# Substitutions at a nanobody interface with TsaE

The target is the tRNA threonylcarbamoyladenosine biosynthesis protein TsaE from Aminobacterium: MEITTASPEETKQVGIYMSDHVYPGLSILLYGDLGAGKTMLVRGLGEGLGARGVRSPSFTLINEYNGRLPLAHVDLYRLEKGEEYDLGLSEYLDDGFVMVIEWPDRLNVLPPEDTWILFFDRVSENVRRISFEAKGEKACQKLHALYKELEESKS

The starting binder is a 125-residue nanobody: QVQLVESGGGLVQAGGSLRLACIASGRTDSINWMAWFRQAPGKEREFVAAIHLQVGHTYYGESVKGRFTISRDNAKNTVYLQMNRLKPEDTAVYFCAAPSGPGGSPRSPDEYSFWGQGTQVTVSS

Co-folded model of the target and the binder:
Amino acid sequence: MEITTASPEETKQVGIYMSDHVYPGLSILLYGDLGAGKTMLVRGLGEGLGARGVRSPSFTLINEYNGRLPLAHVDLYRLEKGEEYDLGLSEYLDDGFVMVIEWPDRLNVLPPEDTWILFFDRVSENVRRISFEAKGEKACQKLHALYKELEESKS
Amino acid sequence: QVQLVESGGGLVQAGGSLRLACIASGRTDSINWMAWFRQAPGKEREFVAAIHLQVGHTYYGESVKGRFTISRDNAKNTVYLQMNRLKPEDTAVYFCAAPSGPGGSPRSPDEYSFWGQGTQVTVSS
Repeated sequence: MEITTASPEETKQVGIYMSDHVYPGLSILLYGDLGAGKTMLVRGLGEGLGARGVRSPSFTLINEYNGRLPLAHVDLYRLEKGEEYDLGLSEYLDDGFVMVIEWPDRLNVLPPEDTWILFFDRVSENVRRISFEAKGEKACQKLHALYKELEESKS
Repeated sequence: QVQLVESGGGLVQAGGSLRLACIASGRTDSINWMAWFRQAPGKEREFVAAIHLQVGHTYYGESVKGRFTISRDNAKNTVYLQMNRLKPEDTAVYFCAAPSGPGGSPRSPDEYSFWGQGTQVTVSS
């Protein structure tokens, strides 16, 4: 599945649509460079969930948000590959978080199911191309429903 | 350290096809994707295609989209470039490339630390 957005606001709107199809224990892996649209999509997802941030008292790789579903935003940019075991990521998923992971190249092993995989491509100043893949039966079903909604919104 | 060796270049008539291969050796577990670039005489290096080795996601340059296909065989540490409907403007030295760490932009040559020696592709009209 692939979509193109022509503005940061359109990219944010994709995140808002995503919020209707995420579920407890879903991981969302965001591949792509800085400025590729990841921040705007995550902002839209948070807005769609009605998420309110919880201020962390220190530098952390994980930022938690409260909303219709609990949201964990994980940034692995500075982590050495394989060190994610120290973060307790599986415990967040067991607790029913939707988990958004930036720089998933740092993960030693990708989740085998309940995962969406997004690749961001910066085509031009305002144009982004976003490709979606899913792992696991439920994740595939929910992604298909999202795609149908996005296609219908283009009319 | 990663070493990249290209093969499959040669002379072909316009409209024809070629298949390039790039074999990676060394510490290949440290690379997340591989790419093809090309350089014609007197021109800047141009992005052709890239593939994410773990997930299989692909990127294409606009001038080759629909004509070229990148693929991988992880068991052989090899990436292929199938080039169809070749045009004289596809004539160039084709380079295989890999980054040294988690890459950001597959399209930028500055993201790549390891380069092969190149293989010549010549398309005659």

The site includes a largely hydrophobic patch formed by target Y31, L110, I117 and F119, with charged target residues D33, D105, R106 and D121 nearby. At the start, the binder's CDR2 covers the patch, CDR1 meets target D105, and CDR3 reaches target R106 and D121. Numbering is sequential along each chain and follows no antibody scheme.

All structures and outcomes here are computed, and none has been tested experimentally. Each mutant is made from, and compared with, the best design so far, called the working design.

## CDR2 and the hydrophobic patch

When V55W/S105T is modeled, the complex is stabilized, and this mutant becomes the working design. Binder V55 touches target I117 and F119. Tryptophan keeps those contacts, extends to target Y31, L110 and K135, and hydrogen-bonds to Y31. In CDR3, binder S105 only grazes target D33, whereas threonine packs against it and forms hydrogen bonds, including through the backbone. Fuller burial of the patch and a firmer hold on D33 could both contribute.

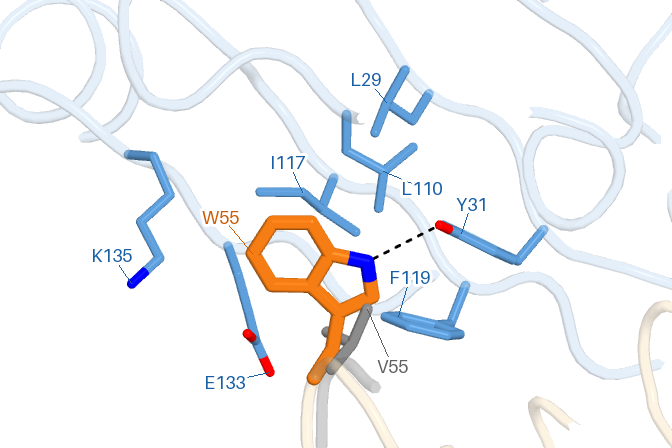
V55W beside target Y31, L110, I117, F119 and K135, with the old side chain in gray, the new one in orange and target residues in blue. Throughout, dashed lines are the polar contacts of just the one model drawn; the text counts only contacts that most of the models share.

The W55V/T105S/R107S mutant is predicted to bind far worse and is dropped. It yields no reliable pose. It reverses both earlier substitutions and removes binder R107, which forms a salt bridge with target D121 but also lies near the like-charged target R129. The shares of these changes cannot be separated.

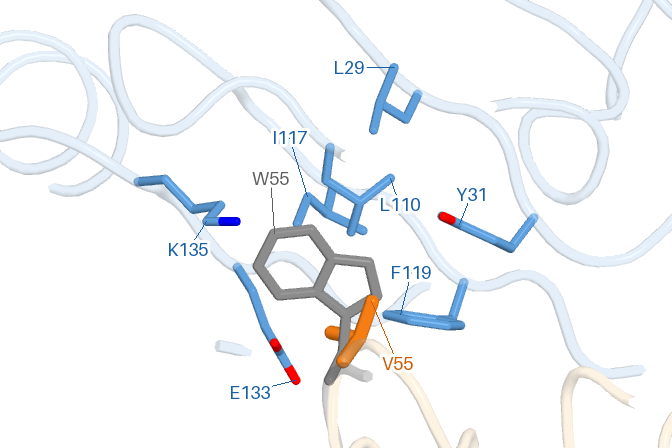
W55V beside target Y31, L110, I117 and F119.

Should the binder carry W55V/H57F, its predicted affinity falls sharply, and its placement becomes uncertain. Binder H57 rests on target F119. Phenylalanine might seem suited to that neighbor, but it is larger and lacks histidine's polar nitrogens, and here it accompanies the loss of the broad tryptophan surface.

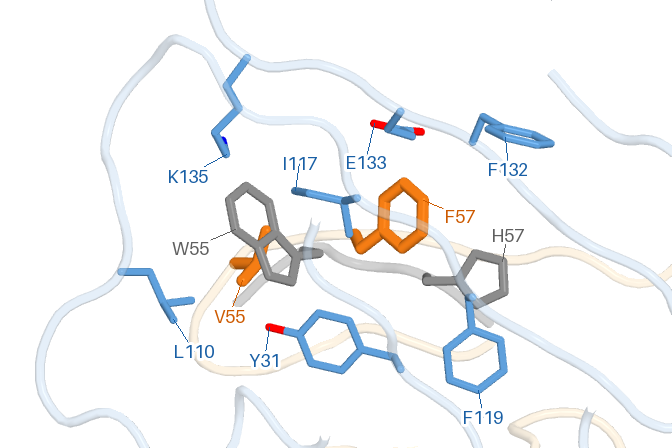
W55V/H57F beside target Y31, L110, I117 and F119.

The H52N/H57F mutant shows greatly reduced predicted binding, with no dependable pose even though binder W55 is retained. Binder H52 packs against target Y31 and F119 and hydrogen-bonds to target D105. Asparagine can donate a hydrogen bond but has no ring to lay against the aromatics. That loss, a poor fit of binder F57, or both may be responsible.

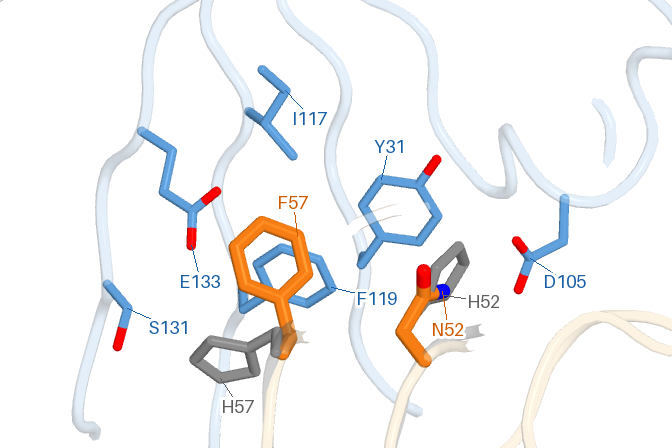
H52N/H57F laid onto the working design's pose, near target Y31, D105 and F119.

## CDR3 at target D105 and R106

The binder with P99V/G101S/G103N is predicted to outbind the working design by a wide margin, and replaces it. Binder G101 and G103 make only glancing contacts. The new S101 packs against target D105 and R106 and hydrogen-bonds to R106, while N103 also hydrogen-bonds to R106. Binder P102 loses its packing on that arginine.

Small, neutral polar side chains plausibly suit this charged surface, and replacing glycines may also restrain the loop. Binder position 99 makes no lasting target contact as proline or valine, so any effect there is probably indirect.

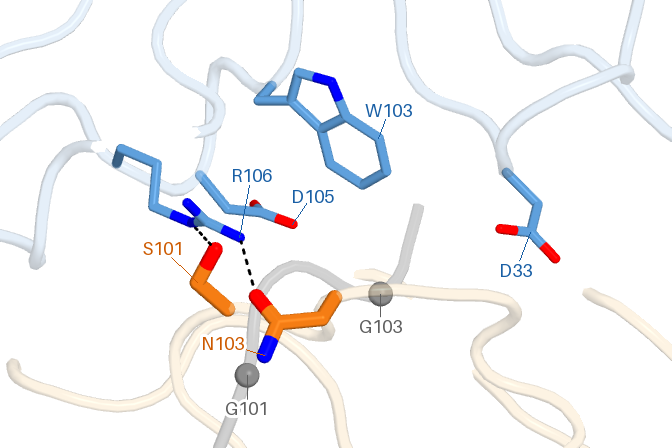
G101S and G103N beside target D33, W103, D105 and R106.

## The patch and its polar border

With W55M/H57M in place, the modeled engagement of the target is far worse. Binder M55 still covers target Y31, L110, I117 and F119, but lacks the tryptophan's contacts with target L29 and K135 and its hydrogen bond to Y31. Binder M57 touches target Y31 as well as F119, while binder W33 and H52 lose their packing on F119. New polar contacts from CDR3 to target D33 and D105 do not compensate. Flexible hydrophobic chains appear to be poor substitutes for this pair of rings.

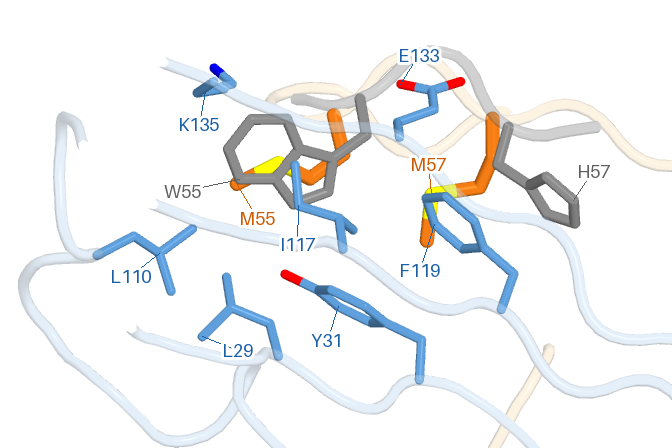
W55M/H57M beside target L29, Y31, L110, I117, F119 and K135.

When N32R/W55F/N103R is modeled, the complex is strongly destabilized, and the pose shifts. Binder N32 packs on target D105 and hydrogen-bonds to its backbone. Arginine adds a salt bridge there and reaches target L107, N108 and L110. Binder F55 keeps most of the tryptophan's packing but loses target L29 and the hydrogen bond to Y31.

Binder R103 touches target Y77 and places a positive charge near target R106, where asparagine made a hydrogen bond. Binder S101 also loses its bond to R106. Repulsion and a smaller ring may together outweigh the gains in CDR1.

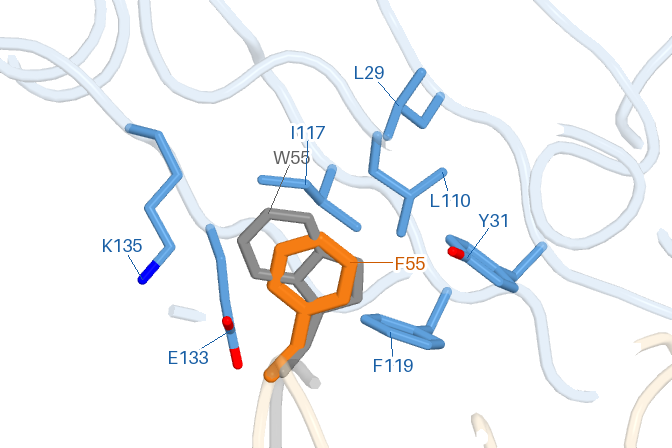
W55F beside target L29, Y31, L110, I117 and F119.

The W55Y/S101L mutant is set aside, with much weaker predicted binding and no settled pose. Tyrosine is aromatic and can hydrogen-bond, but differs from tryptophan in breadth and donor position. Leucine cannot reproduce the side-chain hydrogen bonding of binder S101 and puts nonpolar bulk beside target D105 and R106. Either could disrupt the fit.

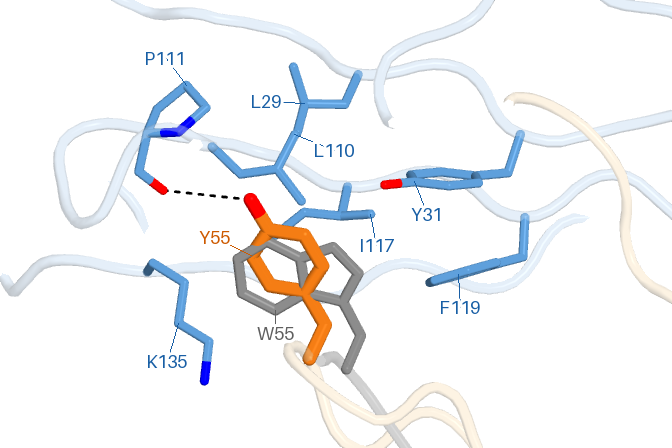
W55Y beside target L29, Y31, L110, I117 and F119.

## Around target D121 and F119

Should the binder carry R107L, its predicted affinity rises, and the mutant becomes the working design. The salt bridge from binder R107 to target D121 disappears, and leucine makes no persistent target contact. Instead, binder Y59 hydrogen-bonds to D121, and binder K65 no longer sits near the like-charged target R129.

CDR3 also adjusts. Binder S101 exchanges its packing on target D105 and its bond to R106 for a bond to the D105 backbone, and binder P102 now packs on D105. The benefit thus seems indirect, and the salt bridge is dispensable in this setting.

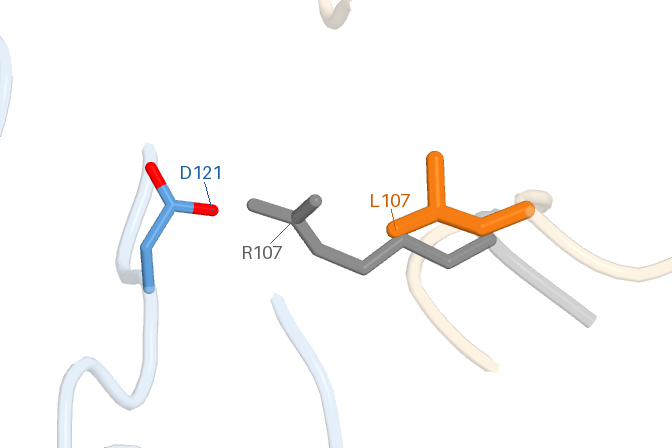
R107L near target D121.

Applied to this working design, H52N/H57F again shows greatly reduced predicted binding and cannot be placed reliably. The intervening CDR3 substitutions evidently do not offset replacing both binder histidines, which contact target F119 and, through H52, target Y31 and D105.

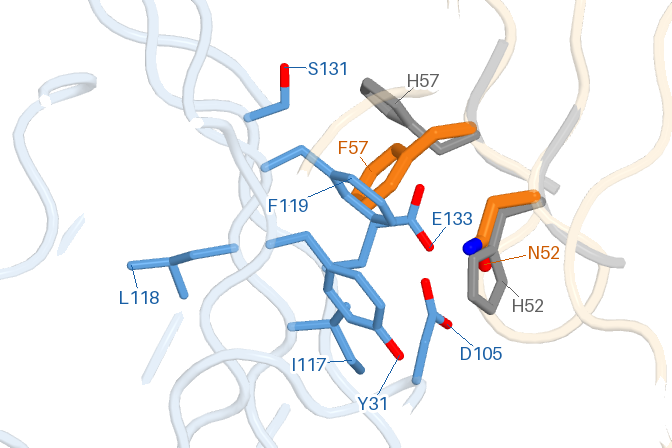
H52N/H57F laid onto the working design's pose, near target Y31, D105, I117 and F119.

## CDR3 positions 100 to 104

The binder with S100G roughly matches the working design in predicted binding and is not adopted. Binder S100 only brushes target K81 and D105, and glycine keeps the faint D105 contact. A backbone hydrogen bond from binder S30 to target K81 is lost at no evident cost.

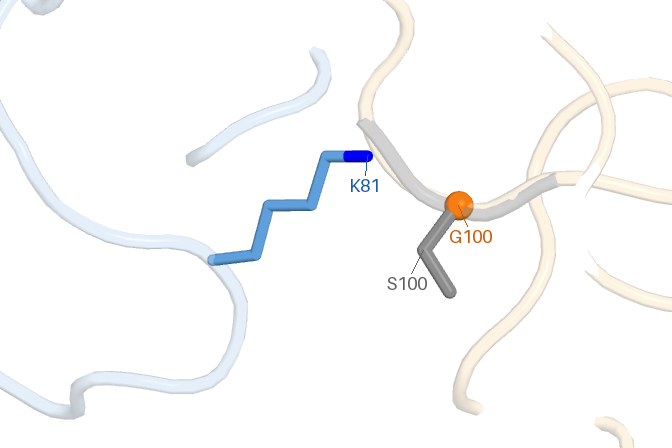
S100G near target K81.

With W55D/N103S/G104L in place, predicted engagement is far worse, and no credible pose emerges. Aspartate at binder position 55 puts a short, charged group where tryptophan covers the hydrophobic patch. Serine may be too short to preserve the bond from binder N103 to target R106. Leucine adds bulk at binder G104, which lightly touches target D33 and W103. Each is a plausible liability.

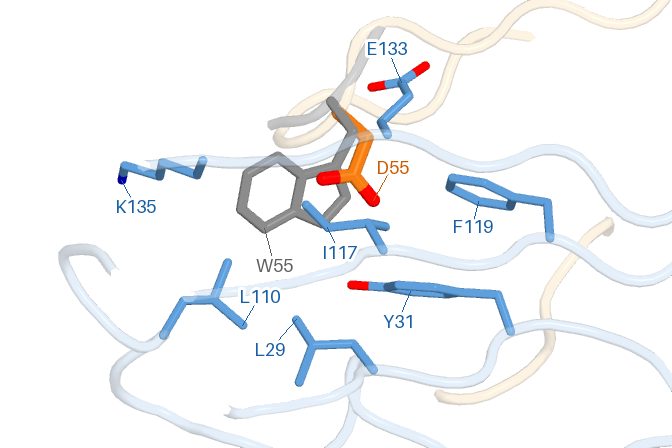
W55D laid onto the working design's pose, near target Y31, L110, I117 and F119.

When N103A/G104N is modeled, the complex is strongly destabilized and has no well-defined pose, although CDR2 is unaltered. Alanine removes the amide with which binder N103 can bond to target R106. Asparagine at binder position 104 may crowd the target or disfavor a backbone shape that glycine permits.

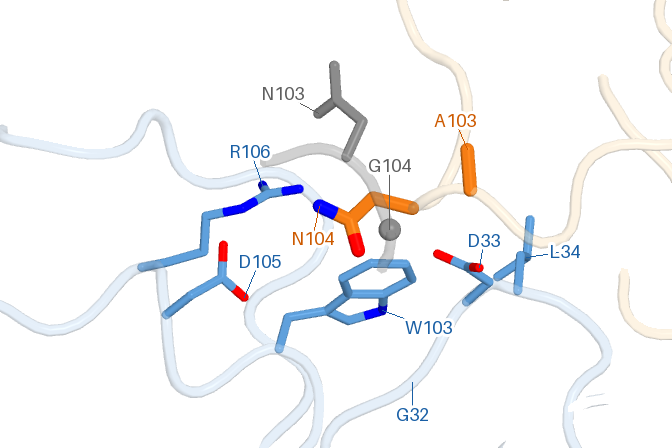
N103A/G104N beside target D33, W103, D105 and R106.

## CDR1 near target K81

The S30Q mutant brings no clear gain or loss in predicted binding, so the working design stands. Binder S30 makes a backbone hydrogen bond with target K81, whereas glutamine has no consistent contact. As with S100G, this peripheral bond appears to contribute little.

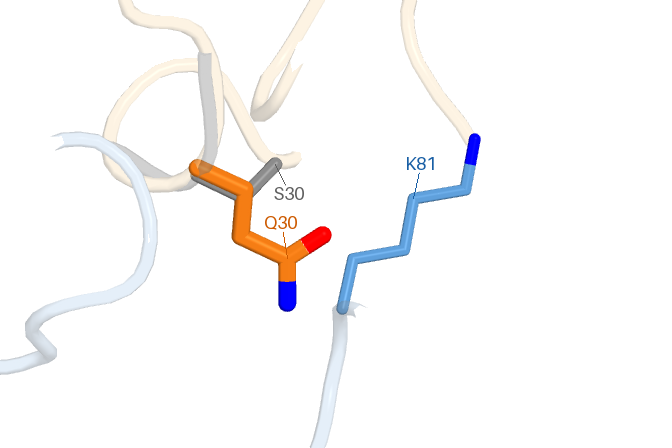
S30Q near target K81.

Should the binder carry D29T, its predicted affinity falls, and the substitution is not kept. Binder D29 lies at the edge of contact with target K81, and threonine makes no stable contact. Binder S30 loses its bond to K81, and binder P102 loses a backbone bond to target R106. Binder S101 returns to its earlier contacts with target D105 and R106. Lost attraction to the lysine or altered loop shape could matter, but the contacts do not establish a cause.

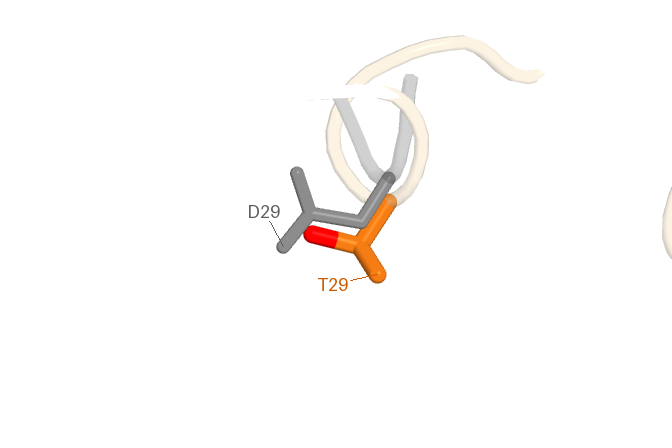
D29T, with no target residue close enough to be drawn.

## The resulting interface

The best design carries V55W/P99V/G101S/G103N/S105T/R107L. It is predicted to bind far better than the starting nanobody, with a confidently modeled interface.

Its sequence is: QVQLVESGGGLVQAGGSLRLACIASGRTDSINWMAWFRQAPGKEREFVAAIHLQWGHTYYGESVKGRFTISRDNAKNTVYLQMNRLKPEDTAVYFCAAVSSPNGTPLSPDEYSFWGQGTQVTVSS

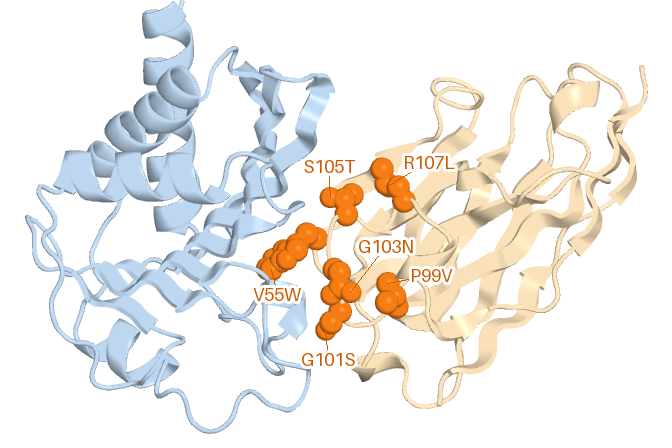
The whole final complex, with the target in pale blue, the binder in pale orange and side chains that differ from the start as orange spheres.

The predictions favor a broad aromatic side chain with a hydrogen-bond donor at binder position 55, where tryptophan spans target L29, Y31, L110, I117, F119 and K135. They also favor retaining binder H52 and H57 against target F119. Every mutant replacing one of these residues fares far worse, although none changes just one position.

Along the charged border, the predictions favor neutral hydrogen-bonding residues. Binder N32, W33 and S101 engage target D105, binder N103 meets target R106, and binder T105 meets target D33. Leucine is preferred to arginine at binder position 107, with binder Y59 bonding to target D121. Binder D29 is worth keeping, while positions 30 and 100 tolerate the substitutions tried.

On the evidence of combined substitutions, the features to avoid are smaller or charged side chains at binder position 55, positive charge facing target R106, a bulky nonpolar residue at binder position 101, and replacement of binder G104.